Researcher: What surface does this nanobody cover on its target, the methylated-DNA-[protein]-cysteine S-methyltransferase DNA binding domain-containing protein from Dermacoccus?

The target sequence is MSAAGGTSRSEPRPHERAREELRERVVEVVHDVPEGAVTTYGDIAAVVGTGARQVGRIMSEGDAAWPWWRVTNAAGRLPEHLQAEALAAYREEGTPIRGDHADLRRARWRPGFDE

The starting nanobody is QVQLVESGGGVVQTGDSLMLSCTVSGHTLRYNVMGWFRQTPRKQREFVAAIFWLVGTPIYGNSVKGRFTVSRDNAKNMVYLRMNSLKPEDTAVYFCAVLPPNYQNDFDPDSAKYWGQGTQVTVSS

Co-folded model of the target and the binder:
């Protein structure tokens, strides 16, 4: 049995740790979105102190187990390839729908605006 | 009800350090931004620093960047402002505030939901 002395894991640099922590906090907000509601990339960005594009990037790299259909752009839409699956989830959860996407006027939940 | 209580103000000399504290009760801070502002008698409140509660990310006003550090303690529901290299120009009443989610990194005092009573910081020559 040869020695396995070659595995030295690099410590994350401060900026890499900060990005991973940001990802974790975004995921926490995503899981806080109630069933039957949606929030936007911008809504999440506003509570974690980043931009909507960065939140969108985090969501695109996300786990299939996340309630990803509950997070949309400002029009209530997800990437085109996910829209059919999102609609099925909206129907199951009772999320208000407009056409082929979430109806933000009726479905939007905004973290930090509740008591 | 919601209460913000600042402490730690006082009279110090140029070049000194001072730490302000703000205790928040009656409000859940999870998705809020906590801000520090300061005011002199003839001016409107000036943004000093803020911290996004959930992530702990700080933002600083240009006049204090590099000298001041904002931090928070989740367990104690407290926000801190450590002020280093103090100058006479830092003399002011310092207020902590609860701010809503911030879409544009625009820390206008008029957006604050709640304010503390303020604590005086005086920096002598």
């Amino acid at each position: 049995m040869s020695a396995a002395g070659g595995t030295s894991r690099s410590e994350p640099r401060p900026h890499e740790r900060a990005r991973e922590e940001l990802r974790e906090r975004v995921v926490e907000v995503v899981h806080d979105v109630p069933e039957g509601a949606v929030t936007t990339y911008g809504d999440i960005a506003a509570v974690v102190g980043t931009g909507a594009r960065q939140v969108g990037r985090i969501m695109s790299e996300g786990d299939a187990a996340w309630p990803w259909w509950r997070v949309t752009n400002a029009a209530g839409r997800l990437p085109e390839h996910l829209q059919a699956e999102a609609l099925a989830a909206y129907r199951e959860e009772g999320t208000p729908i407009r056409g082929d996407h979430a109806d933000l006027r009726r479905a939007r939940w905004r973290p930090g605006f509740d008591e | 009800q919601v209460q913000l209580v600042e402490s730690g103000g006082g009279v110090v000399q140029t070049g000194d350090s001072l730490m302000l504290s703000c205790t928040v009760s009656g409000h859940t801070l999870r998705y809020n931004v906590m801000g520090w502002f300061r005011q002199t008698p003839r001016k409107q409140r000036e943004f000093v620093a803020a911290i996004f509660w959930l992530v702990g990310t700080p933002i600083y006003g240009n006049s204090v960047k590099g000298r001041f550090t904002v931090s928070r303690d989740n367990a104690k529901n407290m926000v801190y402002l450590r002020m280093n290299s103090l100058k006479p120009e830092d003399t002011a009443v310092y207020f902590c505030a609860v701010l809503p989610p911030n879409y544009q990194n625009d820390f206008d005092p008029d957006s604050a939901k709640y304010w503390g009573q303020g604590t005086q910081v005086t920096v002598s020559s």

Modeller: It covers parts of two helices and nearby loops. All structures and binding effects here are computed, not measured. Numbering runs sequentially along each chain, without an antibody scheme.

In CDR1, R30 forms salt bridges with the target's E28 and D32, while Y31 hydrogen-bonds to D32 and rests against V29, V47, W109 and P111. CDR2 covers the target's R25 and A46 to G49, and CDR3 reaches its D43, A46, V47, G112 and F113.

Researcher: How does the first trial, Y31W in CDR1, fare?

Modeller: It underperforms the starting design in silico and is dropped. No reliable pose emerges. Tryptophan is bulkier and lacks the hydroxyl, so it may be unable to fit among those target residues while bonding to D32.

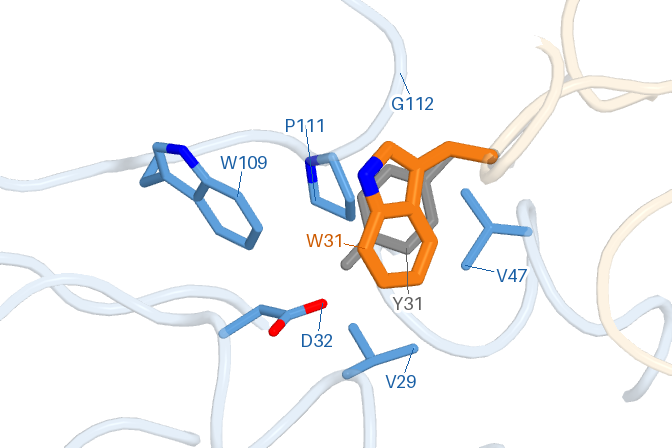
Y31W overlaid on the earlier pose near target D32, V47 and W109, with the old side chain gray, the new one orange and target residues blue. Throughout, dashed lines are the polar contacts of just the one model drawn; the discussion ignores those that don't recur across predictions.

Researcher: What about F52R in CDR2?

Modeller: This outperforms the start in silico and becomes the current lead. Phenylalanine lay along the target's A46 to G49. Arginine touches only G49, while binder L54 gains contact with target V47. An aromatic ring seems unnecessary here, and a flexible polar side chain may let the loop settle differently.

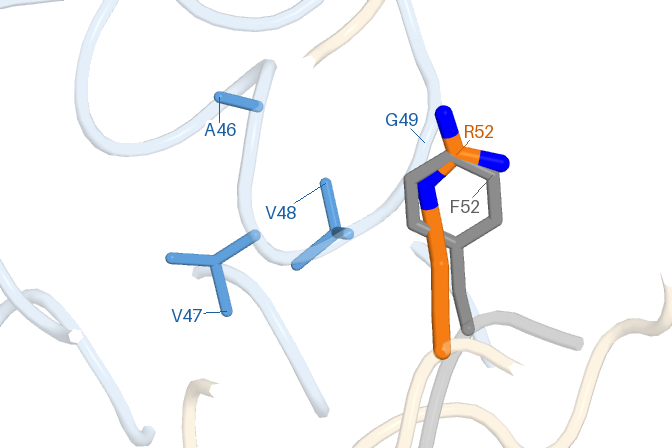
F52R beside target A46, V47, V48 and G49.

Researcher: And K113H in CDR3?

Modeller: It underperforms the current lead by a wide margin in silico. The binder's lysine donates a hydrogen bond to the backbone of target G112. Histidine, shorter and mostly uncharged, probably cannot replace it, and the variant has no dependable pose.

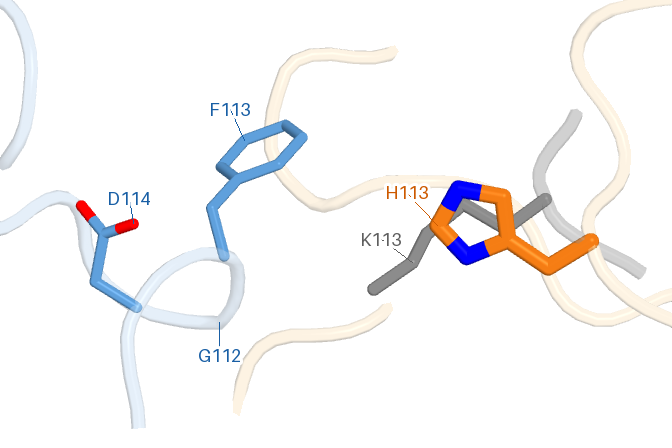
K113H near target G112, F113 and D114.

Researcher: What does Y103F do in the same loop?

Modeller: In silico it underperforms, so tyrosine stays. In the current lead, Y103 rests on target A46, whereas phenylalanine makes no consistent contact. Binder Y31 also loses target W109, and L54 loses V47. Removing the hydroxyl may leave an awkwardly exposed hydrophobic ring, though the contacts do not establish that.

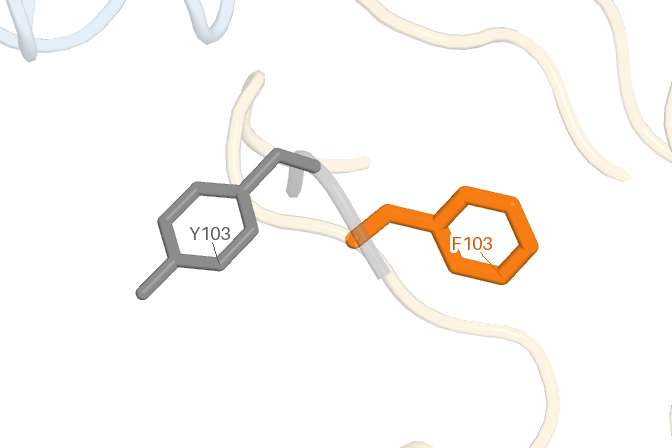
Y103F, with the old binder overlaid on the new pose and no target residue close enough to draw.

Researcher: How about R52K in CDR2?

Modeller: Lysine underperforms badly in silico. Arginine's contact with target G49 gives way to an uncertain pose. Both residues are positive, so arginine's reach or flat guanidinium group may matter more than charge.

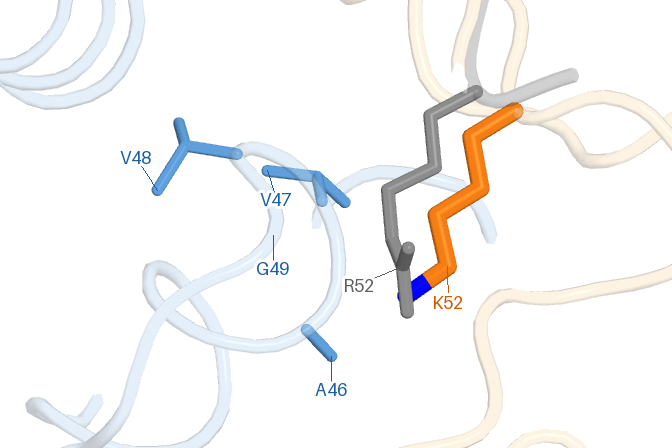
R52K alongside target A46 to G49.

Researcher: What happens with N102Y in CDR3?

Modeller: The variant strongly underperforms in silico and cannot be placed with confidence. Asparagine only grazes target A46 in the current lead, so lost contacts explain little. A large ring might crowd the interface or distort the loop.

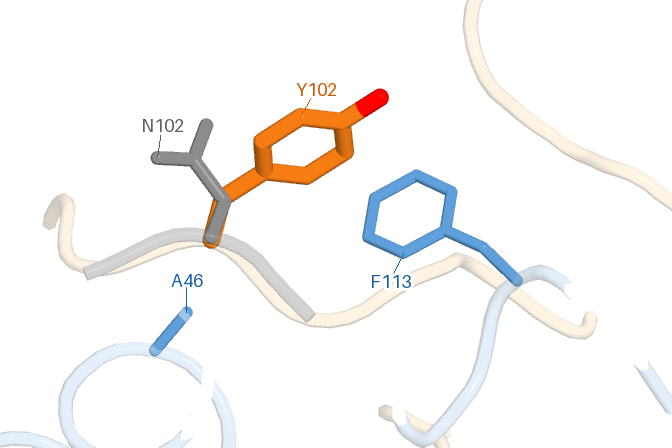
N102Y near target A46 and F113.

Researcher: And R30K in CDR1?

Modeller: It outperforms the current lead in silico and is carried forward with F52R. Lysine preserves the salt bridges to target E28 and D32 and adds packing against E28. This acidic patch accepts either positive residue, and lysine's slimmer chain may fit more closely.

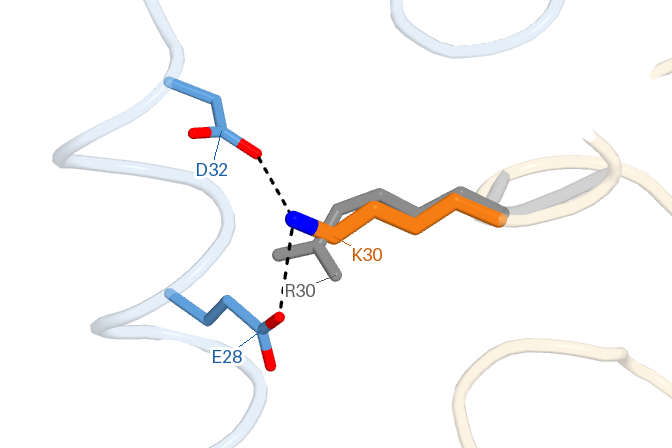
R30K with target E28 and D32.

Researcher: How does Y31I compare?

Modeller: It falls far behind, underperforming in silico with no trustworthy pose. Tyrosine hydrogen-bonds to target D32 and nestles against V29, V47, W109 and P111. Isoleucine offers neither a flat ring nor a polar group, which suggests that hydrophobicity alone is insufficient.

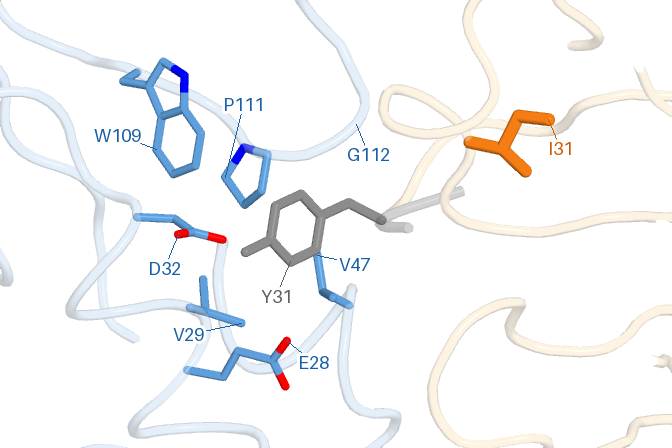
Y31I overlaid on the earlier pose among target V29, D32, V47 and W109.

Researcher: What does R52K do now that the binder carries K30?

Modeller: It underperforms in silico here too, and arginine is retained. In this lead, R52 hydrogen-bonds to the backbone of target A46 and lies against G49. Lysine merely brushes both, again pointing to a role for the guanidinium group.

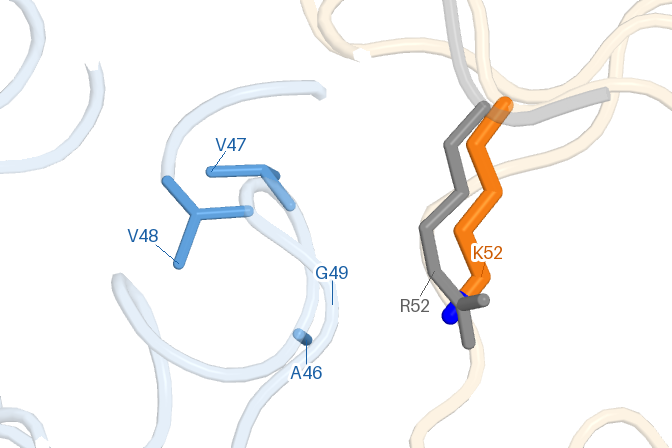
R52K next to target A46, V47, V48 and G49.

Researcher: What about V55G in CDR2?

Modeller: Glycine underperforms markedly in silico. Valine sits against target R25 and V48, while glycine keeps only a faint contact with R25. Binder N32 also loses its hydrogen bond to the target's G112 backbone, and L54 loses V47. Removing the side chain probably both uncovers a nonpolar patch and loosens the loop.

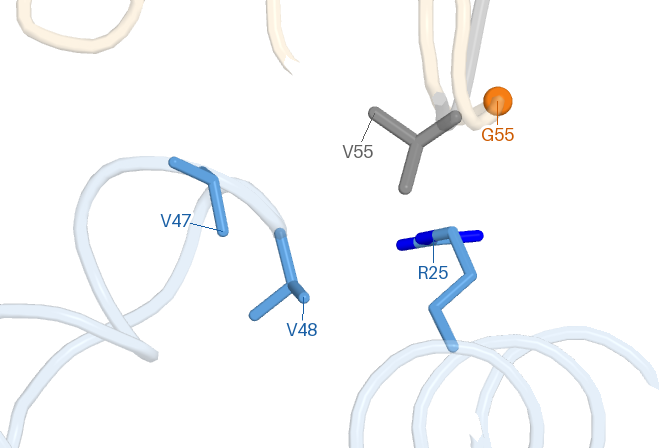
V55G near target R25, V47 and V48.

Researcher: And Y31H in CDR1?

Modeller: Histidine outperforms tyrosine in silico, joining R30K and F52R in the current lead. It gives up target V29 but retains the D32 hydrogen bond and the packing on V47, W109 and P111. It also adds a hydrogen bond to target E115, and binder P101 gains contact with P111. A compact ring with two nitrogens appears well suited to linking the two acidic residues.

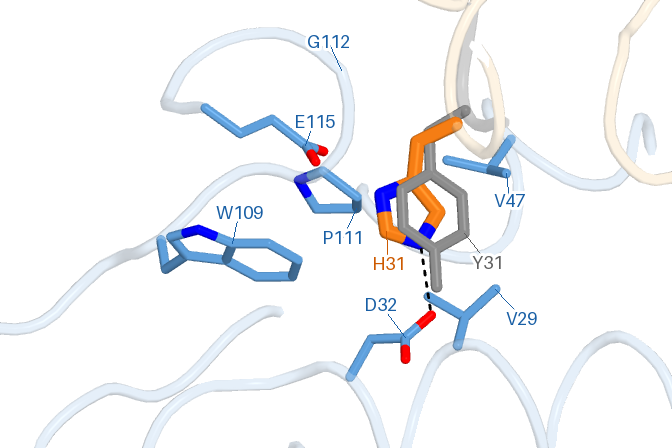
Y31H among target D32, V47, W109, P111 and E115.

Researcher: How does P101T fare in CDR3?

Modeller: In silico, it underperforms severely and yields no convincing pose. Proline fits against the target's A46, V47, P111, G112 and F113. Threonine puts a hydroxyl into this largely nonpolar site and frees the backbone, either of which could be costly.

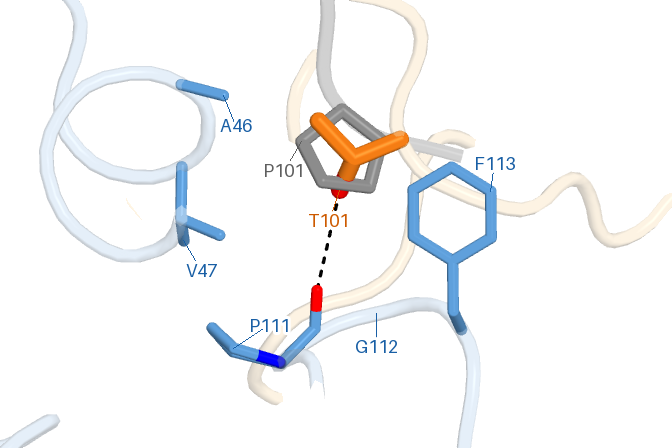
P101T beside target A46, V47, P111, G112 and F113.

Researcher: What comes of H27D in CDR1?

Modeller: Aspartate underperforms heavily in silico, leaving the pose unresolved. Histidine makes only glancing contact with target E115. A negative charge near that glutamate could be repelled, although a change in loop shape is also possible.

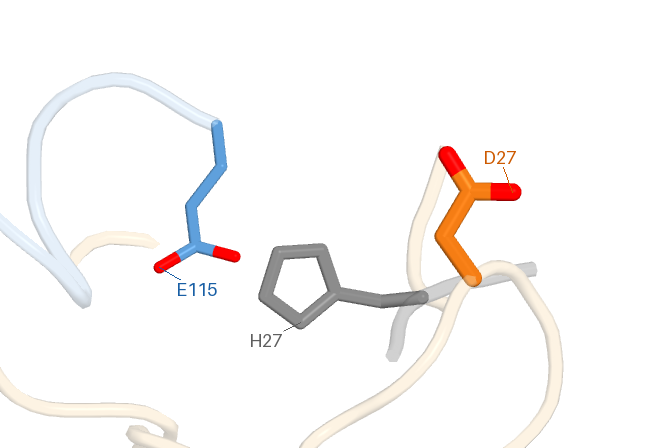
H27D overlaid on the earlier pose near target E115.

Researcher: And L54T in CDR2?

Modeller: That substitution underperforms by a long way in silico. Leucine lies against target R25 and V47, while the threonine variant has no credible pose. A shorter, more polar side chain presumably cannot cover both the valine and the arginine's hydrocarbon stem.

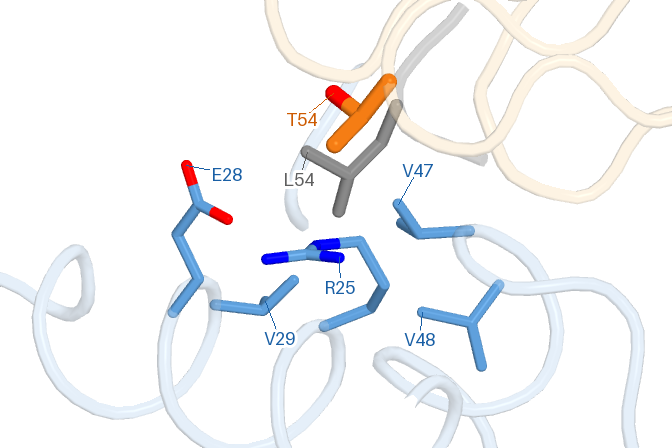
L54T overlaid on the earlier pose near target R25, V47 and V48.

Researcher: What about H31F in CDR1?

Modeller: Phenylalanine greatly underperforms histidine in silico. It touches the same target residues plus V29, but the hydrogen bonds to D32 and E115 disappear, as does binder P101's contact with P111. Extra packing apparently cannot compensate for leaving those acids without a donor.

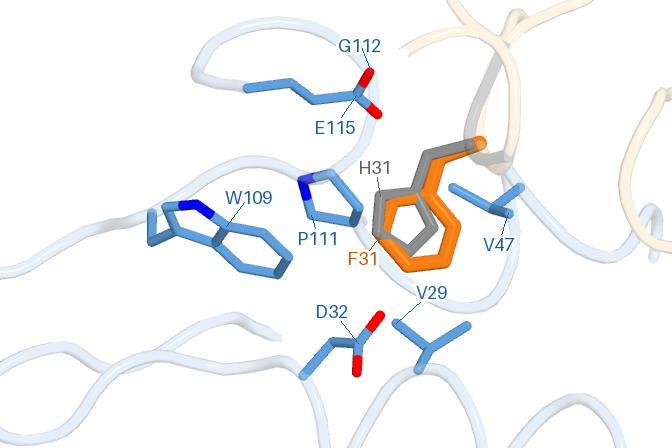
H31F among target V29, D32, W109 and E115.

Researcher: How does Y103S do in CDR3?

Modeller: It outperforms the current lead in silico and is kept. In that lead, tyrosine hydrogen-bonds to the target's G42 backbone and touches G42, A45 and A46. Serine contacts only A46, and binder P101 loses P111, so the contacts do not explain the gain. Taken with Y103F, this may mean the position prefers a polar group and needs no ring.

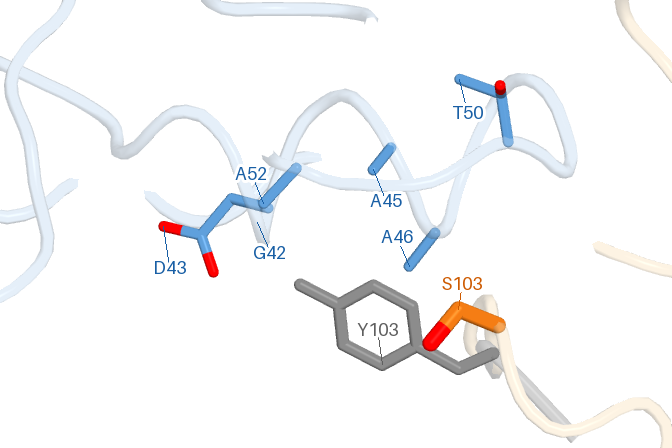
Y103S near target G42, D43, A45 and A46.

Researcher: Which design is best overall, and what does this target want from a binder?

Modeller: The best carries R30K+Y31H+F52R+Y103S. It far outperforms the start in silico, with a confidently predicted interface.

Its sequence is QVQLVESGGGVVQTGDSLMLSCTVSGHTLKHNVMGWFRQTPRKQREFVAAIRWLVGTPIYGNSVKGRFTVSRDNAKNMVYLRMNSLKPEDTAVYFCAVLPPNSQNDFDPDSAKYWGQGTQVTVSS

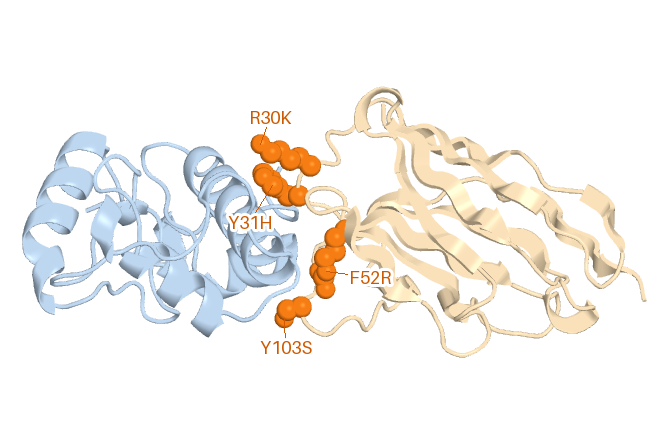
The final complex, with the target pale blue, the binder pale orange and side chains that differ from the start as orange spheres.

Modeller: Along the target's acidic edge, the predictions favor lysine at binder position 30 for E28 and D32, and a compact hydrogen-bonding ring, histidine, at 31 for D32 and E115. They favor long donors for the target's exposed backbone, with binder R52 reaching A46 and binder K113 reaching G112, which binder N32 also bonds to. Nonpolar packing comes from binder L54 and V55 over target R25, V47 and V48, and from binder P100 and P101 around target F113. A small polar serine suits binder position 103.

On the binder, the predictions argue against oversized or purely hydrophobic residues at 31, lysine at 52, histidine at 113, aspartate at 27, tyrosine at 102 and phenylalanine at 103. They also discourage trimming L54 or V55 and exchanging P101 for threonine. Overall, they favor well-placed polar partners around a snug nonpolar center over simply touching more of the target.